# Reading a nanobody interface one swap at a time

The surface this nanobody covers is a stretch of β-strands and their flanking loops on an Immunity protein 35 domain-containing protein from Xanthomonas. Aspartates and glutamates are scattered across it, among tyrosines and other uncharged residues. Every structure and outcome here comes from a structure prediction model rather than an experiment, and real binding may differ.

Target sequence: MDDILKSLRADVDNQESDDGYFSLGFLIDQERAGLPYNIGLCRDEIEDPGCLYIEADDQIHGFATRRARYAFNGNVLAIELLDDHVFHWTGSKVVKIIVPEGQAQQVAACVASMFSGIGG

Starting nanobody: EVQLVESGGRLVRTGGSLRLSCAASGRTRSIYKMGWFRQAPGKEREVVAAIKRILGITWHADFVKGRFTISRDNAKNTVYLQMNSLKPEDTAVYYCAAPRPGSSNLENADYWGQGTQVTVSS

Predicted structure:
């Protein structure tokens, strides 16, 4: 199988205040060489509507996208970029992240909101 | 909108320690990361340290590694810069800054404090 990343811990900040802000952070298990150490996503519908920001490791790998989609099956989150961007460590438009089982529901709720209106 | 206010800058002796604070107010949940910059007279502004809100990931410039530590208190919406083993070359105005969530680039951050002066004497 291709690059499936295991997340040791997810931090979730979801829209409970109705302020249009969502963020996710995944700390990535370094099972092998060449993996990012962390992956962060955030979206702020008030400050930058329709924009999803993704950053792996360092700001030099960060980018904003208006076209991406996700799938969440069990505890595996797949993210697909639908624009010109790629994930820097593979050059691929797809990443799969194994979310900690105890955090799957929180992550699922957050990505549903975070990706609203930007999927293809 | 976010407001950033630095505090804690003062005159200290070489080898001394100082802690700077950056209090954030307003829509603070939207701050993905915050950073400390400094600018000495006649020099370009340079990034000193940064911290991501999520996961607490930190970064420090090589010229301060082992001497400076960035940290954060989420409950107070405050970021700190602990400065140890201070040298005269650390004399500068220190700024905290934050980009908007659509941007990661601290060098072009949208929100800046007014700065706090740190002076390190011989």
């Amino acid at each position: 199988m291709d690059d499936i990343l295991k997340s040791l811990r997810a931090d979730v900040d979801n829209q409970e205040s109705d302020d249009g802000y969502f963020s996710l952070g995944f700390l990535i298990d370094q099972e092998r060489a060449g993996l990012p150490y962390n992956i962060g996503l955030c979206r702020d519908e008030i400050e930058d509507p329709g924009c999803l920001y993704i950053e792996a490791d360092d700001q030099i790998h960060g980018f904003a996208t208006r076209r991406a989609r996700y799938a969440f099956n069990g505890n595996v989150l797949a993210i697909e970029l639908l624009d010109d961007h790629v994930f820097h460590w593979t050059g691929s438009k797809v990443v799969k992240i194994i979310v900690p089982e105890g955090q799957a529901q929180q992550v699922a709720a957050c990505v549903a909101s975070m990706f609203s209106g930007i999927g293809g | 909108e976010v407001q950033l206010v630095e505090s804690g800058g003062r005159l200290v002796r070489t080898g001394g320690s100082l802690r700077l604070s950056c209090a954030a107010s307003g829509r603070t949940r939207s701050i993905y990361k915050m950073g400390w910059f400094r600018q000495a007279p006649g020099k370009e502004r340079e990034v000193v340290a940064a911290i991501k809100r999520i996961l607490g990931i930190t970064w420090h410039a090589d010229f301060v590694k082992g001497r400076f530590t960035i940290s954060r208190d989420n409950a107070k919406n405050t970021v700190y810069l602990q400065m140890n083993s201070l040298k005269p070359e650390d004399t500068a105005v220190y700024y905290c800054a934050a980009p908007r969530p659509g941007s990661s680039n601290l060098e072009n951050a949208d929100y800046w404090g007014q700065g706090t002066q740190v002076t390190v004497s011989s």

Residues are numbered sequentially along each chain, not by an antibody scheme. At the start, the binder's CDR1 loop lies against target Asp19, Tyr21 and Tyr53, CDR2 crosses the strand carrying target Ser23 to Leu27, and CDR3 reaches target Glu47 and Gln59. Each variant is made from the best design so far, called the incumbent, and is judged against it.

## R29N/L55A

What happens when Arg29 in the binder's CDR1 becomes asparagine and Leu55 in CDR2 becomes alanine?

The modelled interface deteriorates sharply, and the starting design remains the incumbent. Binder Arg29 forms salt bridges with target Asp13 and Asp19, hydrogen-bonds to Ser17 and lies against Tyr21. Binder Leu55 covers target Asp11, Gly25, Phe26 and Leu27. The variant cannot be placed on the target with confidence, so its new contacts are unknown. Losing both a long cation and a hydrophobic contact plausibly removes two anchors, though their shares of the damage cannot be separated.

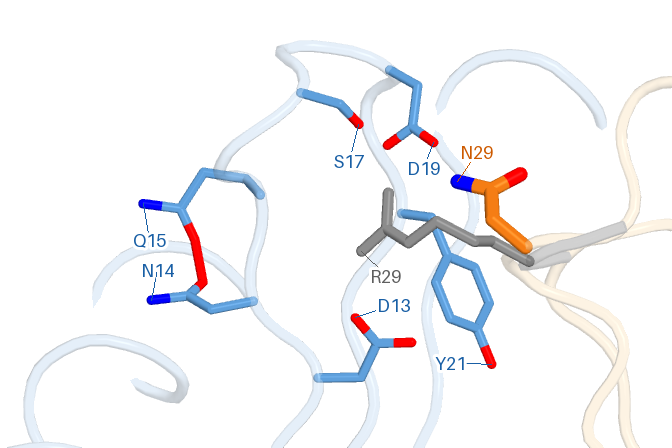
R29N is shown with the variant laid onto the earlier pose, the old side chain gray, the new one orange, and target residues including Asp13, Asp19 and Tyr21 blue. Only one of the repeated predictions is pictured each time, with dashes for its possible hydrogen bonds; only those that persist from model to model count as bonds in the text.

## K33R/G102F

How does the binder fare with arginine for Lys33 in CDR1 and phenylalanine for Gly102 in CDR3?

The modelled interface improves, and both swaps enter the incumbent. Binder Arg33 keeps the salt bridge that lysine makes with target Glu55 and also rests against target Gln59. Binder Gly102 only grazes the surface, whereas Phe102 presses against target Asp48, Cys51 and Tyr53. The ring probably fills space that glycine leaves empty, but either swap could account for the gain.

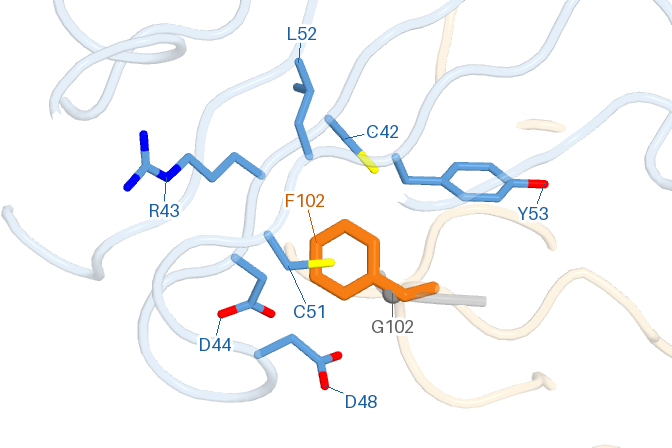
G102F is shown among target residues including Asp48, Cys51 and Tyr53.

## S103R

What does replacing Ser103 in the binder's CDR3 with arginine do?

It improves the modelled interface, so Arg103 is carried forward. The serine has no lasting contact with the target. Arginine forms a salt bridge with target Asp48 and a hydrogen bond to the backbone of target Glu47, while nearby binder Pro101 settles against target Cys42 and Tyr53. This swap comes alone and so earns the credit. A long, positive side chain seems well matched to this acidic loop.

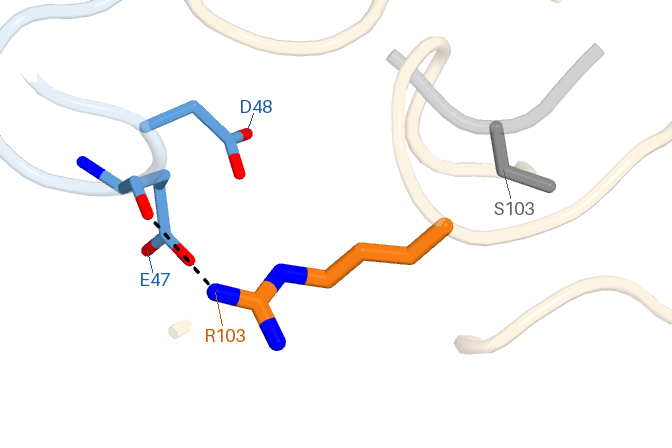
S103R is shown with target Glu47 and Asp48.

## P99A/S104P

Suppose the binder's CDR3 trades Pro99 for alanine and Ser104 for proline. What follows?

The modelled interface is essentially unchanged, and the incumbent stays. Binder position 99 makes no stable contact with either side chain. Binder Ser104 has none in the incumbent, and Pro104 merely brushes target Gln59. Elsewhere, binder Arg103 loses its salt bridge to target Asp48, while binder Arg33 and Arg53 gain hydrogen bonds to target Gln59 and Tyr21, respectively. These shifts may roughly cancel.

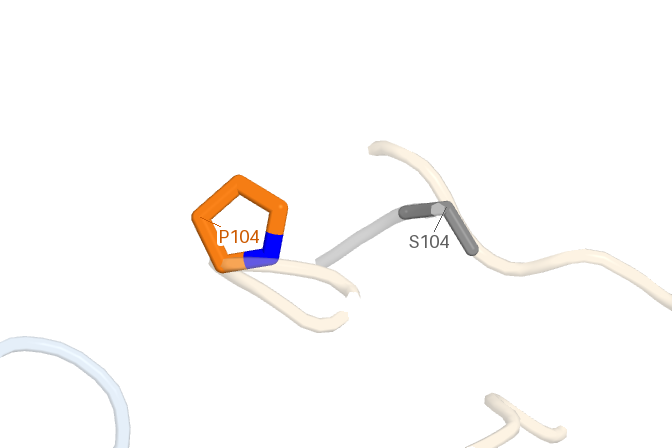
S104P is shown with the old binder laid onto the new pose and no target residue near enough to draw.

## R100G/D110R

What if Arg100 in the binder's CDR3 becomes glycine while Asp110 becomes arginine?

With this pair the modelled interface deteriorates, and neither swap is kept. Binder Arg100 forms a salt bridge with target Glu47. Glycine cannot, and the new Arg110 takes over that partner. Binder Pro101 also loses its packing against target Cys42 and Tyr53. Supplying the same charge pair from another position evidently does not guarantee the same fit, perhaps because a flexible glycine lets the loop shift.

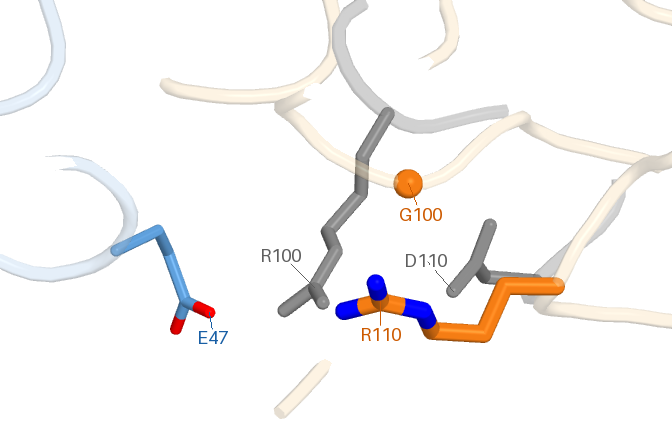
R100G/D110R is shown with target Glu47.

## D110R

How does the binder respond to D110R with Arg100 left in place?

The modelled interface deteriorates, leaving the incumbent as it is. Neither aspartate nor arginine at binder position 110 holds a contact with the target here. The losses lie elsewhere: binder Ser30 leaves target Tyr21, binder Phe102 leaves target Leu52, and binder Arg103 loses its salt bridge to target Asp48. The effect therefore looks indirect. It also means that the decline with R100G/D110R cannot be pinned on the glycine alone.

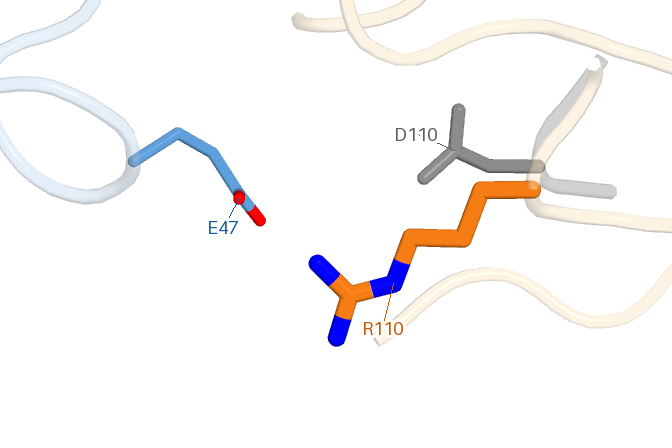
D110R is shown with target Glu47.

## E107L

What comes of putting leucine in place of Glu107 in the binder's CDR3?

The modelled interface deteriorates, so the glutamate stays. Binder Glu107 hydrogen-bonds to target Gln59. A leucine side chain cannot make that bond, and it finds no steady packing in exchange. Binder Arg33 gains a hydrogen bond to the same glutamine, apparently without making up the loss. Even on an acidic target, a negative side chain can be useful when it has a specific polar partner.

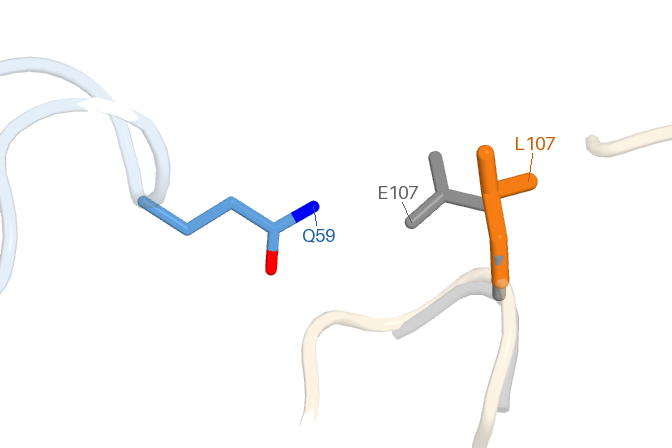
E107L is shown with target Gln59.

## R29A

What is the effect of swapping Arg29 in the binder's CDR1 for alanine?

The modelled interface deteriorates and the swap is dropped. Alanine keeps only a glancing contact with target Tyr21. The salt bridges to target Asp13 and Asp19 disappear, as do the hydrogen bonds to target Ser17 and the Tyr21 backbone. This variant isolates the contribution of binder Arg29. Its value probably lies in a broad, charged tip that serves several partners, carried on a stem long enough to lie along the tyrosine.

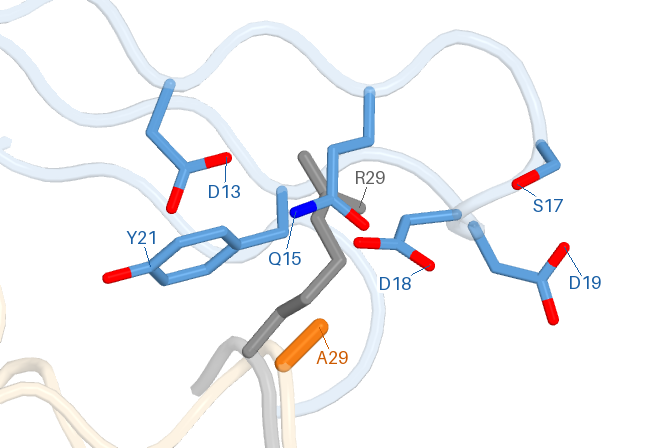
R29A is shown among target residues including Asp13, Ser17, Asp19 and Tyr21.

## R27K/R103T

Where does the binder end up with lysine for Arg27 in CDR1 and threonine for Arg103 in CDR3?

Its modelled interface deteriorates greatly, and the incumbent keeps both arginines. Binder Lys27 still lies against target Ile46, but it lacks arginine's salt bridge to target Asp44 and hydrogen bond to the Asp19 backbone. Binder Thr103 loses the links to target Glu47 and Asp48. That loss agrees with the earlier benefit of S103R, although the damage cannot be divided between the two swaps. At position 27, keeping the charge does not keep the contacts.

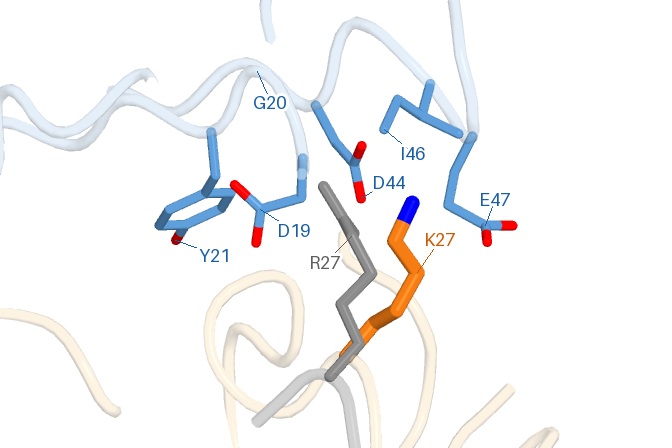
R27K is shown among target residues including Asp19, Asp44 and Ile46.

## L106S

How does serine compare with leucine at position 106 of the binder's CDR3?

With serine the modelled interface deteriorates, so Leu106 remains. The leucine hydrogen-bonds to target Gln59 through its backbone, whereas Ser106 only skims target Glu47 and Asp48. Neighbouring binder Glu107 loses its own bond to Gln59 as well. Since serine has the same backbone atoms, the leucine side chain may matter by holding this part of the loop in shape.

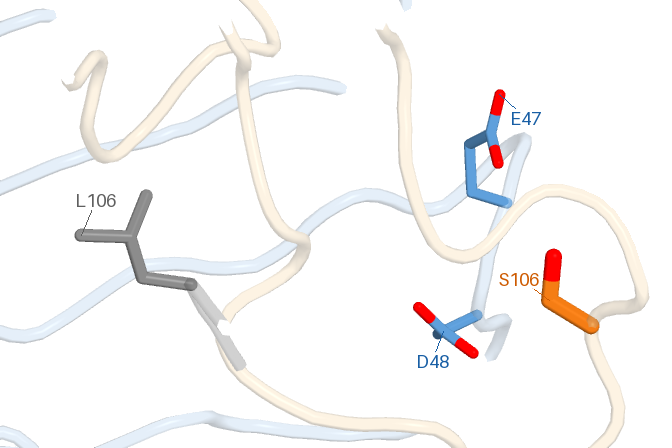
L106S is shown near target Glu47 and Asp48, with the old binder laid onto the new pose.

## P101I/F102P

What results when the binder's CDR3 takes isoleucine for Pro101 and proline for Phe102?

The modelled interface improves, and this variant becomes the incumbent. Beforehand, binder Pro101 sits on target Cys42 and Tyr53, while Phe102 spreads over target Asp48, Cys51, Leu52, Tyr53 and Ala64. Afterwards, binder Pro102 takes over the Cys42 and Tyr53 patch, and Ile101 lies against target Glu47 and Asp48.

The flanking residues gain contacts too: binder Arg100 bonds to the backbone of target Glu47, and binder Arg103 leans on target Tyr53. The loop appears to reseat itself as a unit, so neither swap can claim the gain alone. A large aromatic ring at position 102 is not required in this arrangement.

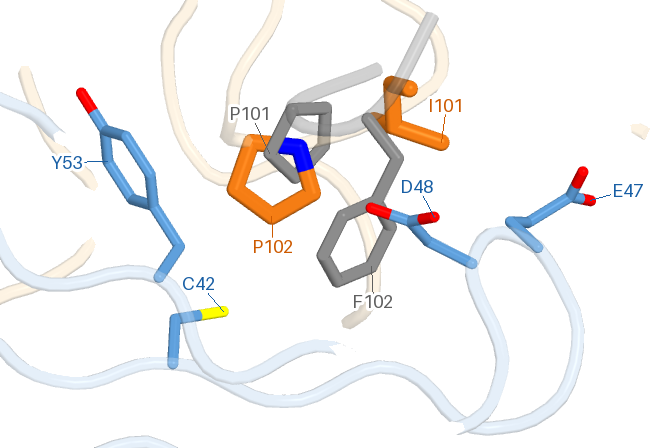
P101I/F102P is shown with target Cys42, Glu47, Asp48 and Tyr53, with the old binder laid onto the new pose.

## D110R

What does swapping binder Asp110 for arginine do in the present incumbent?

This time the modelled interface holds about level, and the swap is not adopted. Neither side chain engages the target in a sustained way. The same swap is harmful in the earlier CDR3, which suggests that its effect depends on the surrounding loop.

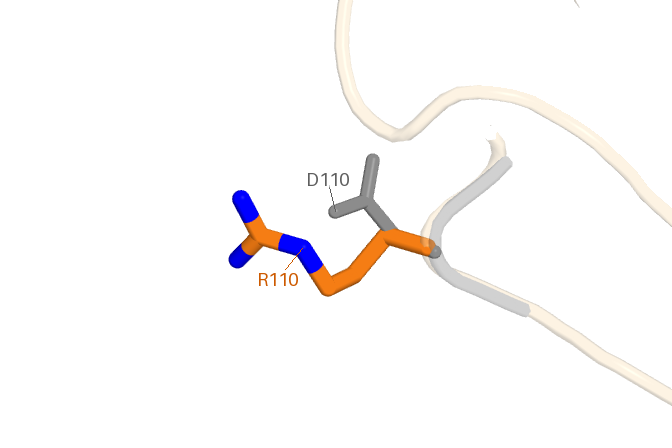
D110R is shown with no target residue close enough to draw.

## R100G/N105D

How does the binder do with glycine for Arg100 and aspartate for Asn105, both in CDR3?

The modelled interface deteriorates, and the incumbent stands. Binder Arg100 holds target Glu47 through a salt bridge, packing and a hydrogen bond to its backbone, while glycine hardly reaches it. Binder position 105 rests against target Gln59 as either asparagine or aspartate. The lost arginine is the more visible explanation, but extra negative charge near an acidic surface could also contribute.

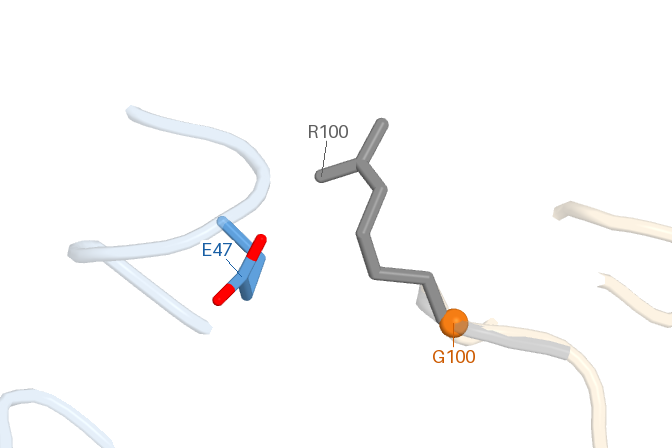
R100G is shown with target Glu47.

## R29K/R33N

What happens in the binder's CDR1 when Arg29 becomes lysine and Arg33 becomes asparagine?

The modelled interface deteriorates by a wide margin, and both swaps are discarded. Binder Lys29 touches target Gln15 and makes a backbone hydrogen bond to target Tyr21, but it does not bridge to Asp13 or Asp19. Binder Asn33 loses the salt bridge to target Glu55 and the hydrogen bond to Gln59. Lysine's smaller tip and asparagine's short, neutral side chain probably both serve these acidic sites less well, though the pair does not reveal which matters more.

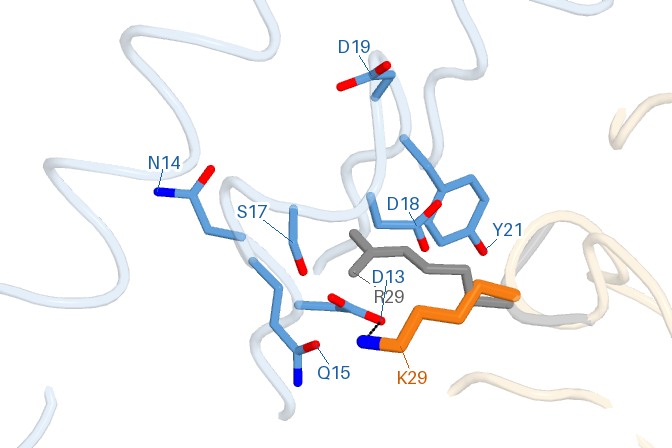
R29K is shown among target residues including Asp13, Gln15, Asp19 and Tyr21.

## I31L

What follows from exchanging Ile31 in the binder's CDR1 for leucine?

The modelled interface stays much the same, and the incumbent keeps isoleucine. Although its neighbours touch the target, binder position 31 has no persistent contact with either side chain. An exchange between similar hydrophobic residues there presumably alters little of the surface that the target meets.

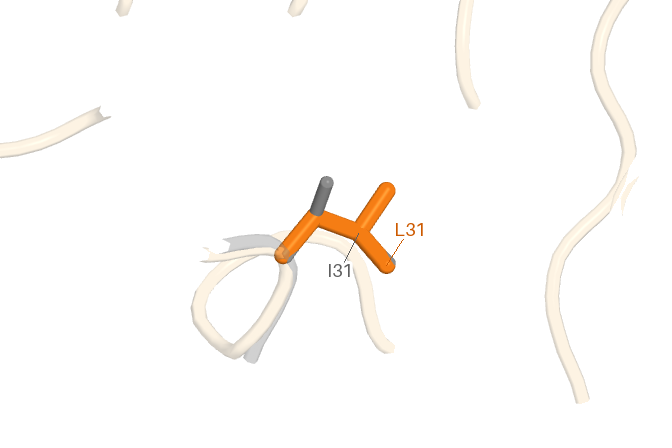
I31L is shown with no target residue within drawing range.

## The resulting design

The best design overall carries K33R/P101I/G102P/S103R relative to the start. Its modelled interface is greatly improved and is predicted with confidence.

Final nanobody: EVQLVESGGRLVRTGGSLRLSCAASGRTRSIYRMGWFRQAPGKEREVVAAIKRILGITWHADFVKGRFTISRDNAKNTVYLQMNSLKPEDTAVYYCAAPRIPRSNLENADYWGQGTQVTVSS

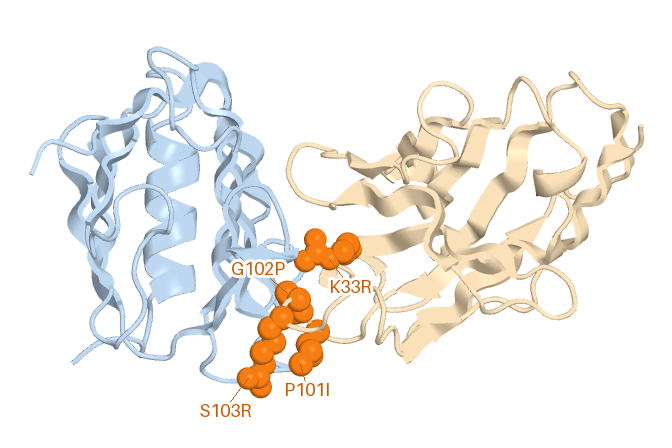
The whole final complex is shown with the target pale blue, the binder pale orange and the side chains changed by K33R/P101I/G102P/S103R as orange spheres.

## What this target wants from a binder

The predictions favor arginines placed against the target's acidic residues. In CDR1, binder Arg27 pairs with target Asp19 and Asp44, Arg29 with target Asp13 and Asp19, and Arg33 with target Glu55. In CDR3, binder Arg100 pairs with target Glu47 and Arg103 with target Asp48. Single swaps support Arg29 and Arg103 directly, while the evidence for the others comes from paired swaps.

Between these charges, the predictions favor compact nonpolar packing, with binder Ile101 beside the acidic loop and Pro102 on target Cys42 and Tyr53. They also favor keeping binder Leu106 and Glu107, which hydrogen-bond to target Gln59. In CDR2, binder Ile54 and Leu55 cover the strand around target Gly25 and binder Lys52 bridges to target Glu55, although no variant tests any of these three alone.

The changes to avoid are shortening the engaged arginines, assuming that lysine can stand in for them, and adding positive charge simply because the target is acidic. Arginine improves the modelled interface at binder position 103, where it gains a partner, and brings no benefit at position 110.